# Shaping a nanobody against a Microbulbifer histidine triad protein

The starting design is a 118-residue nanobody modelled against a histidine triad nucleotide-binding protein from Microbulbifer, with CDR3 reaching into a pocket.

Target: MSKPSVFSRIIAGEVEADRVFEDEQCIVIRDRAPKAPTHLLIIPKKPLVNLLDAGAEDKPLLGHLLWVAAEMGRRLELDGYRLVMNNGPDAGQTVFHMHIHLLANRKMREQDLAE

Starting nanobody: QVQLQESGGGLVQAGGSLRLSCAASGSIDSIGPMGWYRQAPGKEREFVAAITWNGIAYYADSVKGRFTISRDNAKNTVYLQMNSLKPEDTAVYYCAVADELRYNHLYWGQGTQVTVSS

A model of the two together, with the target as the first chain:
């Protein structure tokens, strides 16, 4: 039996996390090593590795993750935020369970997109 | 917390092979993916290969078909079999492991030199 990802273990209640939102399709937690004063991870319960692992049947789930990101922005009253998904190891993916980073309350400049 | 011990680097002629090893010790219960990165002089560190706990492997395009990553979970050790080596593969190779309890945080080894002569 393969060891599930840390996110799957959090979803199953086996590992503690700072949960800020949960529904039937996803969970939102605070990152434990934040890169901004607000750093959330939006994580599908379906253990897709990244976008390359998604099929056409996953379009509603992907749209829902972006909707939840917007809902977090509204609930936290964020003036602006950046959403990042690292798709694959060459783009910095290190946990192979799809997640969207929401970064806010830090100055983020267009010139820093390729940082 | 997590200590990484790399071995297997060295000098080899083009077309040759090397096998790198990296053993993890310490607080290893939270180790998820293990992998290898490399840095050539004057270049940024780049991804080479990674392997999940359940054996799913990922490779950079430049090494696909020539390198094979594997892991022994009982020994918490990752291996990189490097075949058909090219001078372009010359770099310091770093072992990296993901600490899943800190999400996306990587521990790094000290690096081992691989030099491929033409």

Numbering is sequential along each chain, not by an antibody scheme. Binder Tyr103 lies against the pocket's hydrophobic wall, while its neighbour Asn104 hydrogen-bonds to target Thr94 and His99. Outside, CDR1 and CDR2 gather around target Phe96.

All structures and binding changes here are computed, not measured. Each candidate is built on the best design so far, the parent.

## The pocket and the Phe96 patch

The first candidate is N54I/Y58E/N104T. In the parent, Asn54 touches target Ser2, Tyr58 rests on target Val49, Pro89 and Phe96, and Asn104 makes its pocket hydrogen bonds. So, against the parent, this variant is predicted to bind more weakly. It cannot be placed reliably, but trading an aromatic ring for a charge beside hydrophobic residues is one plausible cost.

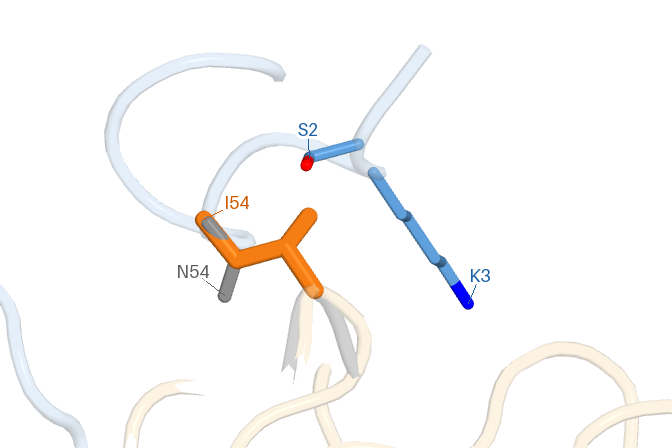
N54I laid onto the parent's pose, with the old side chain gray, the new one orange, and target Ser2 and Lys3 blue. The close-ups each come from a single predicted structure, whose polar contacts are dashed; the text follows the consensus of the predictions, so the two can differ.

N54G/Y103G/N104H changes Asn54 and Asn104 again, along with Tyr103, which contacts target Val6, Phe7, Ile10, Ile29, Asp31, Arg32 and Leu41. Put simply, the binder is expected to stick less tightly. Its position is uncertain; glycine may leave the hydrophobic wall uncovered and loosen the loop.

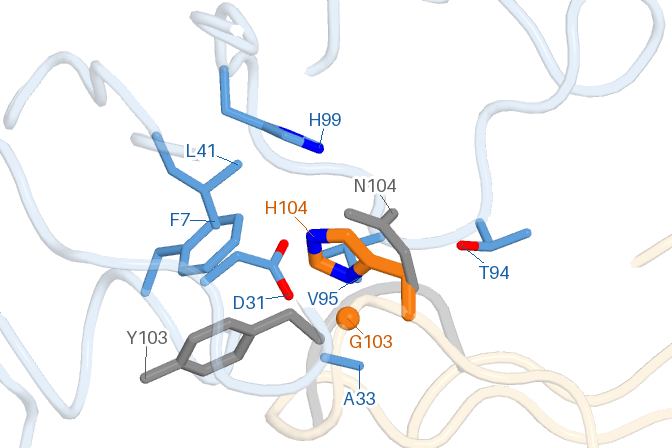
Y103G/N104H laid onto the parent's pose, near target Phe7, Leu41, Thr94 and His99.

A98L enlarges an alanine that only grazes target Thr94. The prediction is that it weakens binding. No dependable complex emerges, but this substitution comes alone, so I suspect there is too little room for leucine.

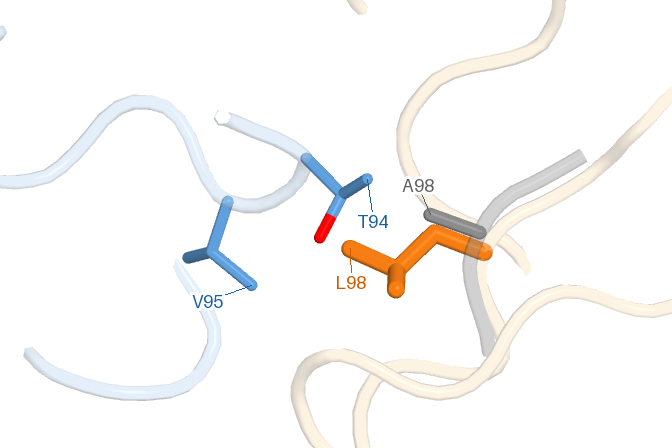
A98L beside target Thr94 and Val95.

P33S/T52D/Y58I replaces residues that all lean on target Phe96. Relative to the parent, it weakens the computed association. The new contacts are unresolved, though serine and aspartate would probably make poorer company for a phenyl ring.

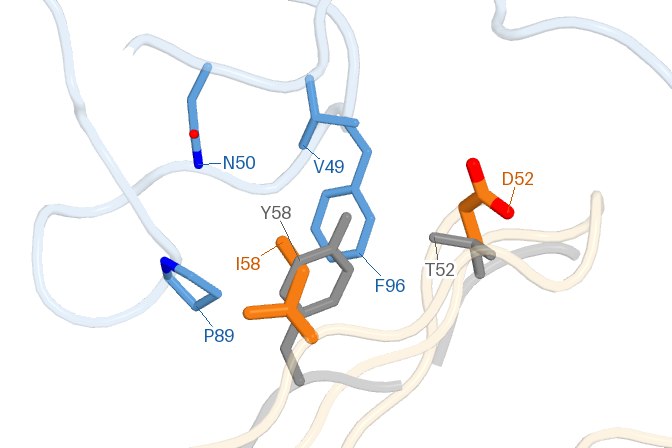
T52D/Y58I with target Val49, Asn50, Pro89 and Phe96.

I31Q/Y103R/N104S alters both pocket residues and Ile31, which brushes target Lys3. Compared with the parent, it is predicted to reduce affinity. With no trustworthy placement, I can only suggest that arginine's charge suits the hydrophobic wall poorly, or that serine falls short of its hydrogen-bond partners.

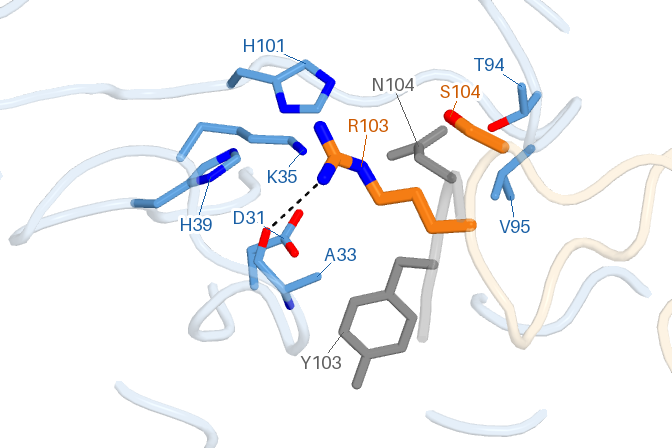
Y103R/N104S near target Asp31, Lys35, Thr94 and His101.

Y103P/N104D changes just the tyrosine on the hydrophobic wall and the asparagine bonded to target Thr94 and His99. So, next to the parent, the variant is modelled as the weaker binder. It has no well-defined position, leaving no contacts to explain why the pair loses in this sequence.

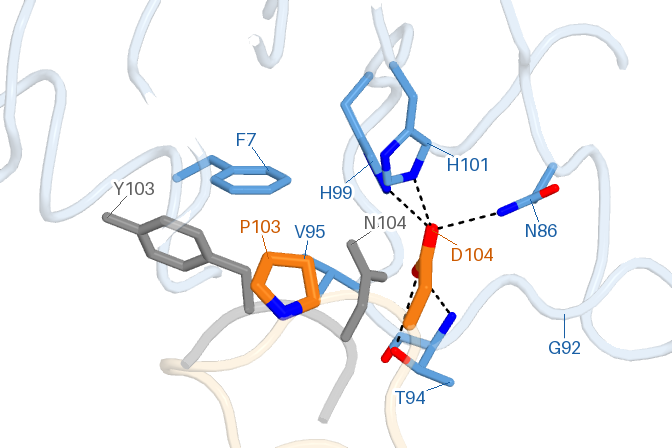
Y103P/N104D among target Phe7, Asn86, Thr94, His99 and His101.

D29Q/N104Y replaces Asp29, in faint contact with target Lys3, and the hydrogen-bonding Asn104. Put simply, the predicted grip loosens. The geometry is uncertain, but tyrosine may be too large for the polar recess that holds asparagine.

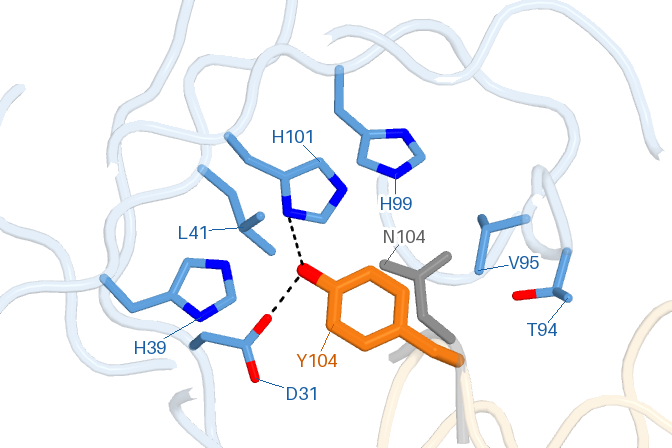
N104Y near target His39, Thr94, His99 and His101.

## The rim: Arg32 and the target's N-terminus

N54Q/R102W/Y103W changes Asn54 beside target Ser2, Tyr103 in the pocket, and Arg102, which skims target Asp31, Arg32 and Ala33. The expectation is that it weakens binding. Adjacent tryptophans could crowd the pocket entrance, although there is no reliable structure to check.

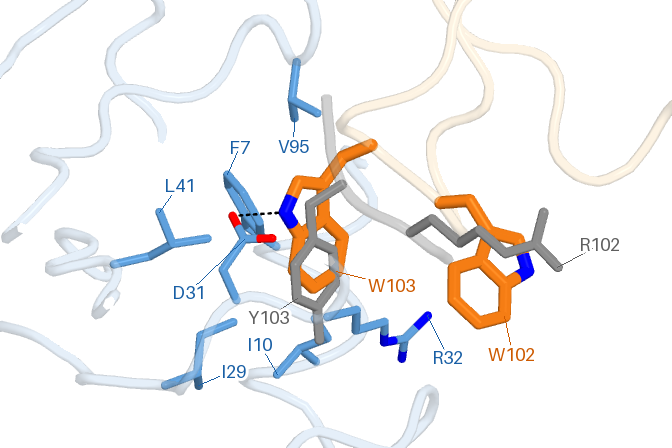
R102W/Y103W with target Phe7, Ile10, Asp31, Arg32 and Leu41.

W53F/L106W replaces Trp53, which lies against target Lys3, and Leu106, which lies against target Thr94. Relative to the parent, still the starting design, the modelled association weakens. The binding mode is unclear, so lost surface at 53 and extra bulk at 106 are both possible causes.

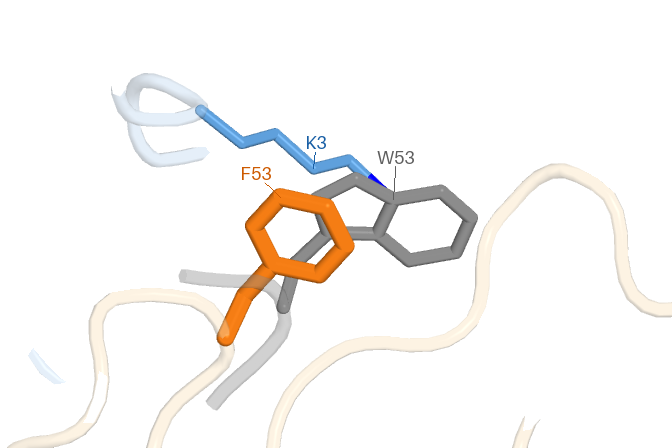
W53F beside target Lys3.

P33F/N54G/R102E changes Pro33 on target Phe96, Asn54 on target Ser2, and Arg102 at the edge of target Arg32. Compared with the parent, it is predicted to enhance affinity, and it becomes the new parent.

Phe33 keeps the Phe96 contact and extends to target Pro89 and Thr94. Gly54 only brushes Ser2, and Glu102 has no steady partner. Binder Ala50 loses Phe96, and Tyr58 loses Val49. Broader aromatic packing may help, as may removing a positive charge near Arg32, but no substitution is isolated.

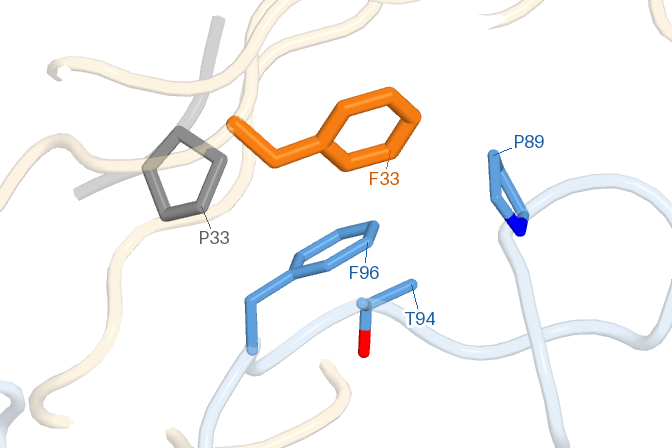
P33F with target Pro89, Thr94 and Phe96.

G54S adds a small side chain where glycine just reaches target Ser2. So, variant versus parent: they are predicted to bind about the same, and Gly54 stays. Serine's contact is equally marginal, which suggests that neither residue contributes much.

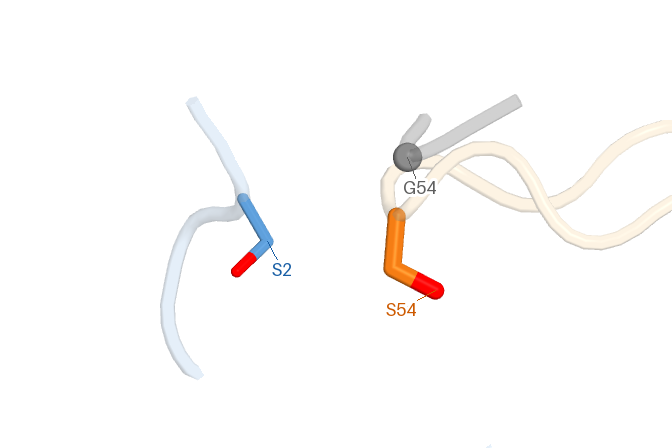
G54S beside target Ser2.

Next is I31L/W53L/A98Y. In this parent, Ile31's backbone hydrogen-bonds to target Lys3, Trp53 covers target Met1 and Lys3, and Ala98 grazes target Thr94. Put simply, the candidate is expected to stick far less tightly. It finds no convincing placement. Crowding at 98 would agree with A98L, and losing the tryptophan may add to the cost.

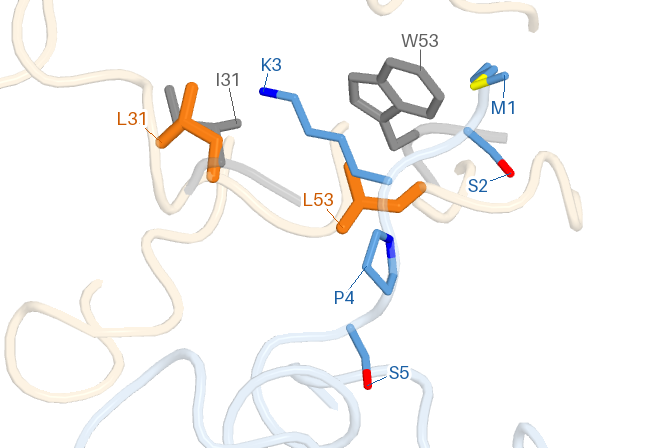
I31L/W53L along target Met1 through Ser5.

## Around Thr94 and the pocket histidines

Y58H/N104R replaces Tyr58, now on target Pro89 and Phe96, and Asn104, hydrogen-bonded to target Thr94. The prediction is that it greatly weakens binding. New contacts cannot be assigned, but a long, positive arginine seems a poor match for a compact recess lined with histidines.

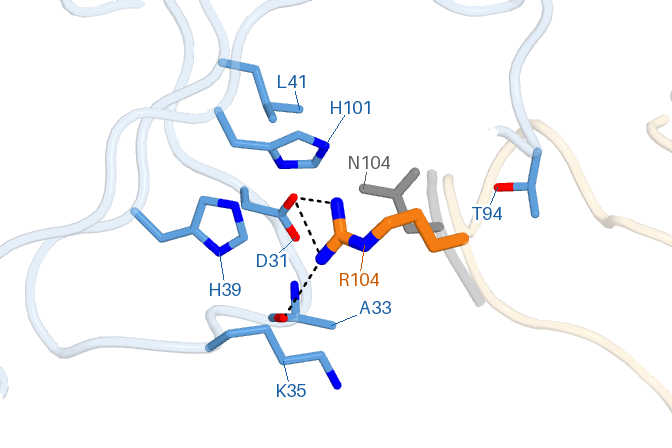
N104R near target Asp31, Lys35, His39, Thr94 and His101.

L106M swaps the leucine resting on target Thr94. Relative to the parent, it weakens the computed association. The complex is too uncertain to show why; perhaps branched leucine fills this spot better than flexible methionine.

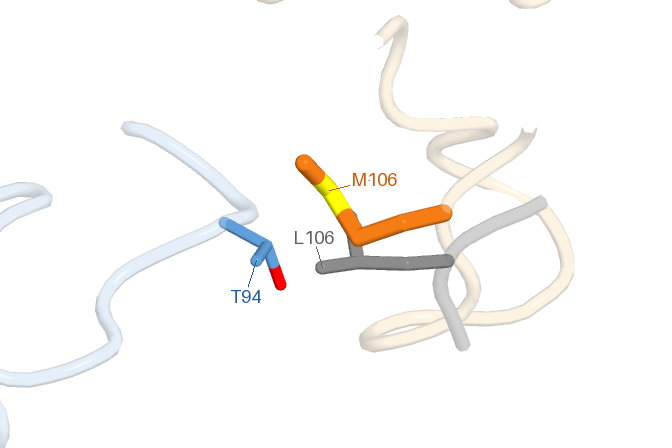
L106M beside target Thr94.

N104D turns the amide bonded to target Thr94 into a carboxylate of nearly the same shape. Compared with the parent, it is predicted to enhance affinity greatly, and it is carried forward.

Asp104 hydrogen-bonds to target Asn86, Thr94, His99 and His101, makes backbone-mediated bonds with Thr94, and nestles against Gly92 and Gln93. Elsewhere, binder Tyr37 bonds to the backbone of target Pro89, Phe47 trades packing for a backbone bond to target Asp90, and Ala98 settles onto Thr94. Binder Tyr58 loses Pro89, and Glu100 loses its bond to the target Val6 backbone.

This lone substitution earns the credit. The likely reason is that both carboxylate oxygens accept hydrogen bonds, which suits a recess full of potential donors.

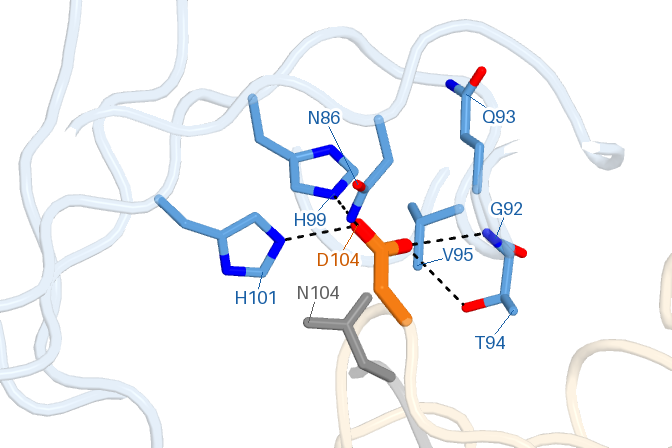
N104D among target Asn86, Thr94, His99 and His101.

Y103N/D104Y replaces that aspartate and Tyr103, which now touches target Phe7, Ile29 and Leu41. So, against the parent, the variant is predicted to bind far more weakly. No reliable arrangement emerges. It probably gives up the polar network and the hydrophobic contact together.

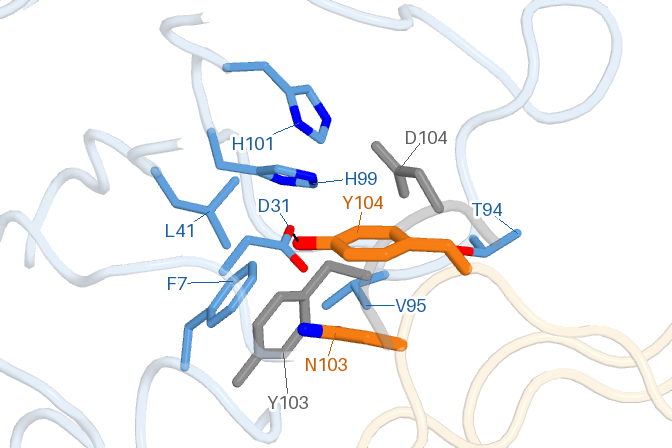
Y103N/D104Y near target Phe7, Leu41, Thr94, His99 and His101.

I56H/Y103P changes Ile56, which touches target Ser2, and the same Tyr103 on the hydrophobic wall. Put simply, this binder is expected to stick more tightly, and both substitutions are kept.

His56 still touches Ser2, while Pro103 contacts target Phe7, Leu41, Val95 and His99. Binder Asp99 and Glu102 gain salt bridges to target Arg32, and Asp104 sits more snugly against target Asn86. Proline may hold the loop in a useful shape, though its effect cannot be separated from that of His56.

Notice that Y103P/N104D lowers predicted affinity in the starting design. The pair's value apparently depends on the substitutions around it.

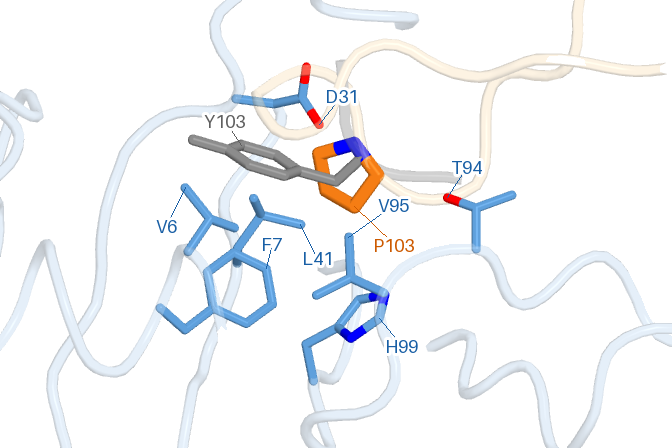
Y103P with target Phe7, Leu41, Val95 and His99.

## The whole interface

The best design overall carries P33F/N54G/I56H/R102E/Y103P/N104D. It is predicted to bind far better than the start, and its interface is modelled with confidence.

Final nanobody: QVQLQESGGGLVQAGGSLRLSCAASGSIDSIGFMGWYRQAPGKEREFVAAITWGGHAYYADSVKGRFTISRDNAKNTVYLQMNSLKPEDTAVYYCAVADELEPDHLYWGQGTQVTVSS

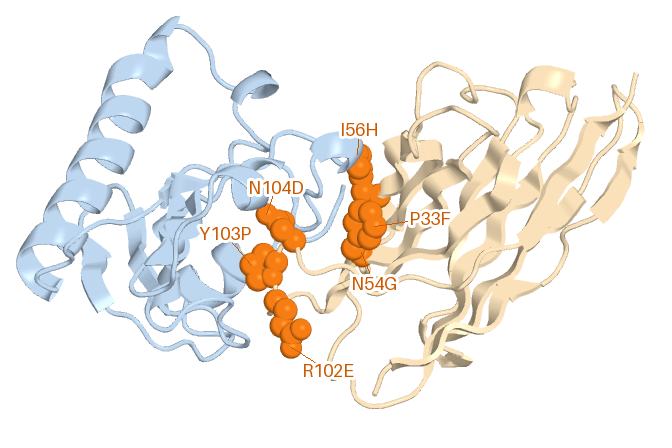
The final complex, with the target pale blue, the binder pale orange, and side chains that differ from the start as orange spheres.

The predictions most clearly favor a short, acidic side chain at binder position 104, facing target Asn86, Thr94, His99 and His101, once P33F/N54G/R102E is in place. Next door, they favor a ring at 103 against target Phe7 and Leu41: tyrosine, or proline in the final setting. Every candidate with threonine, serine, histidine, tyrosine or arginine at 104 fares worse, although each also carries other substitutions.

Outside the pocket, the favored design surrounds target Phe96 with aromatic Phe33 and Tyr58 and uncharged Thr52, while framework Tyr37 and Phe47 hold target Pro89 and Asp90. Acidic binder residues meet the basic rim, with Asp29, Asp99 and Glu102 at target Arg32 and Glu100 at target Arg9. Position 54 takes glycine or serine about equally well.

Beside target Thr94, the predictions favor keeping binder Ala98 small and Leu106 as leucine. They argue against bulk at 98 or 104 and, more tentatively, against shrinking Trp53 or putting charge next to target Phe96.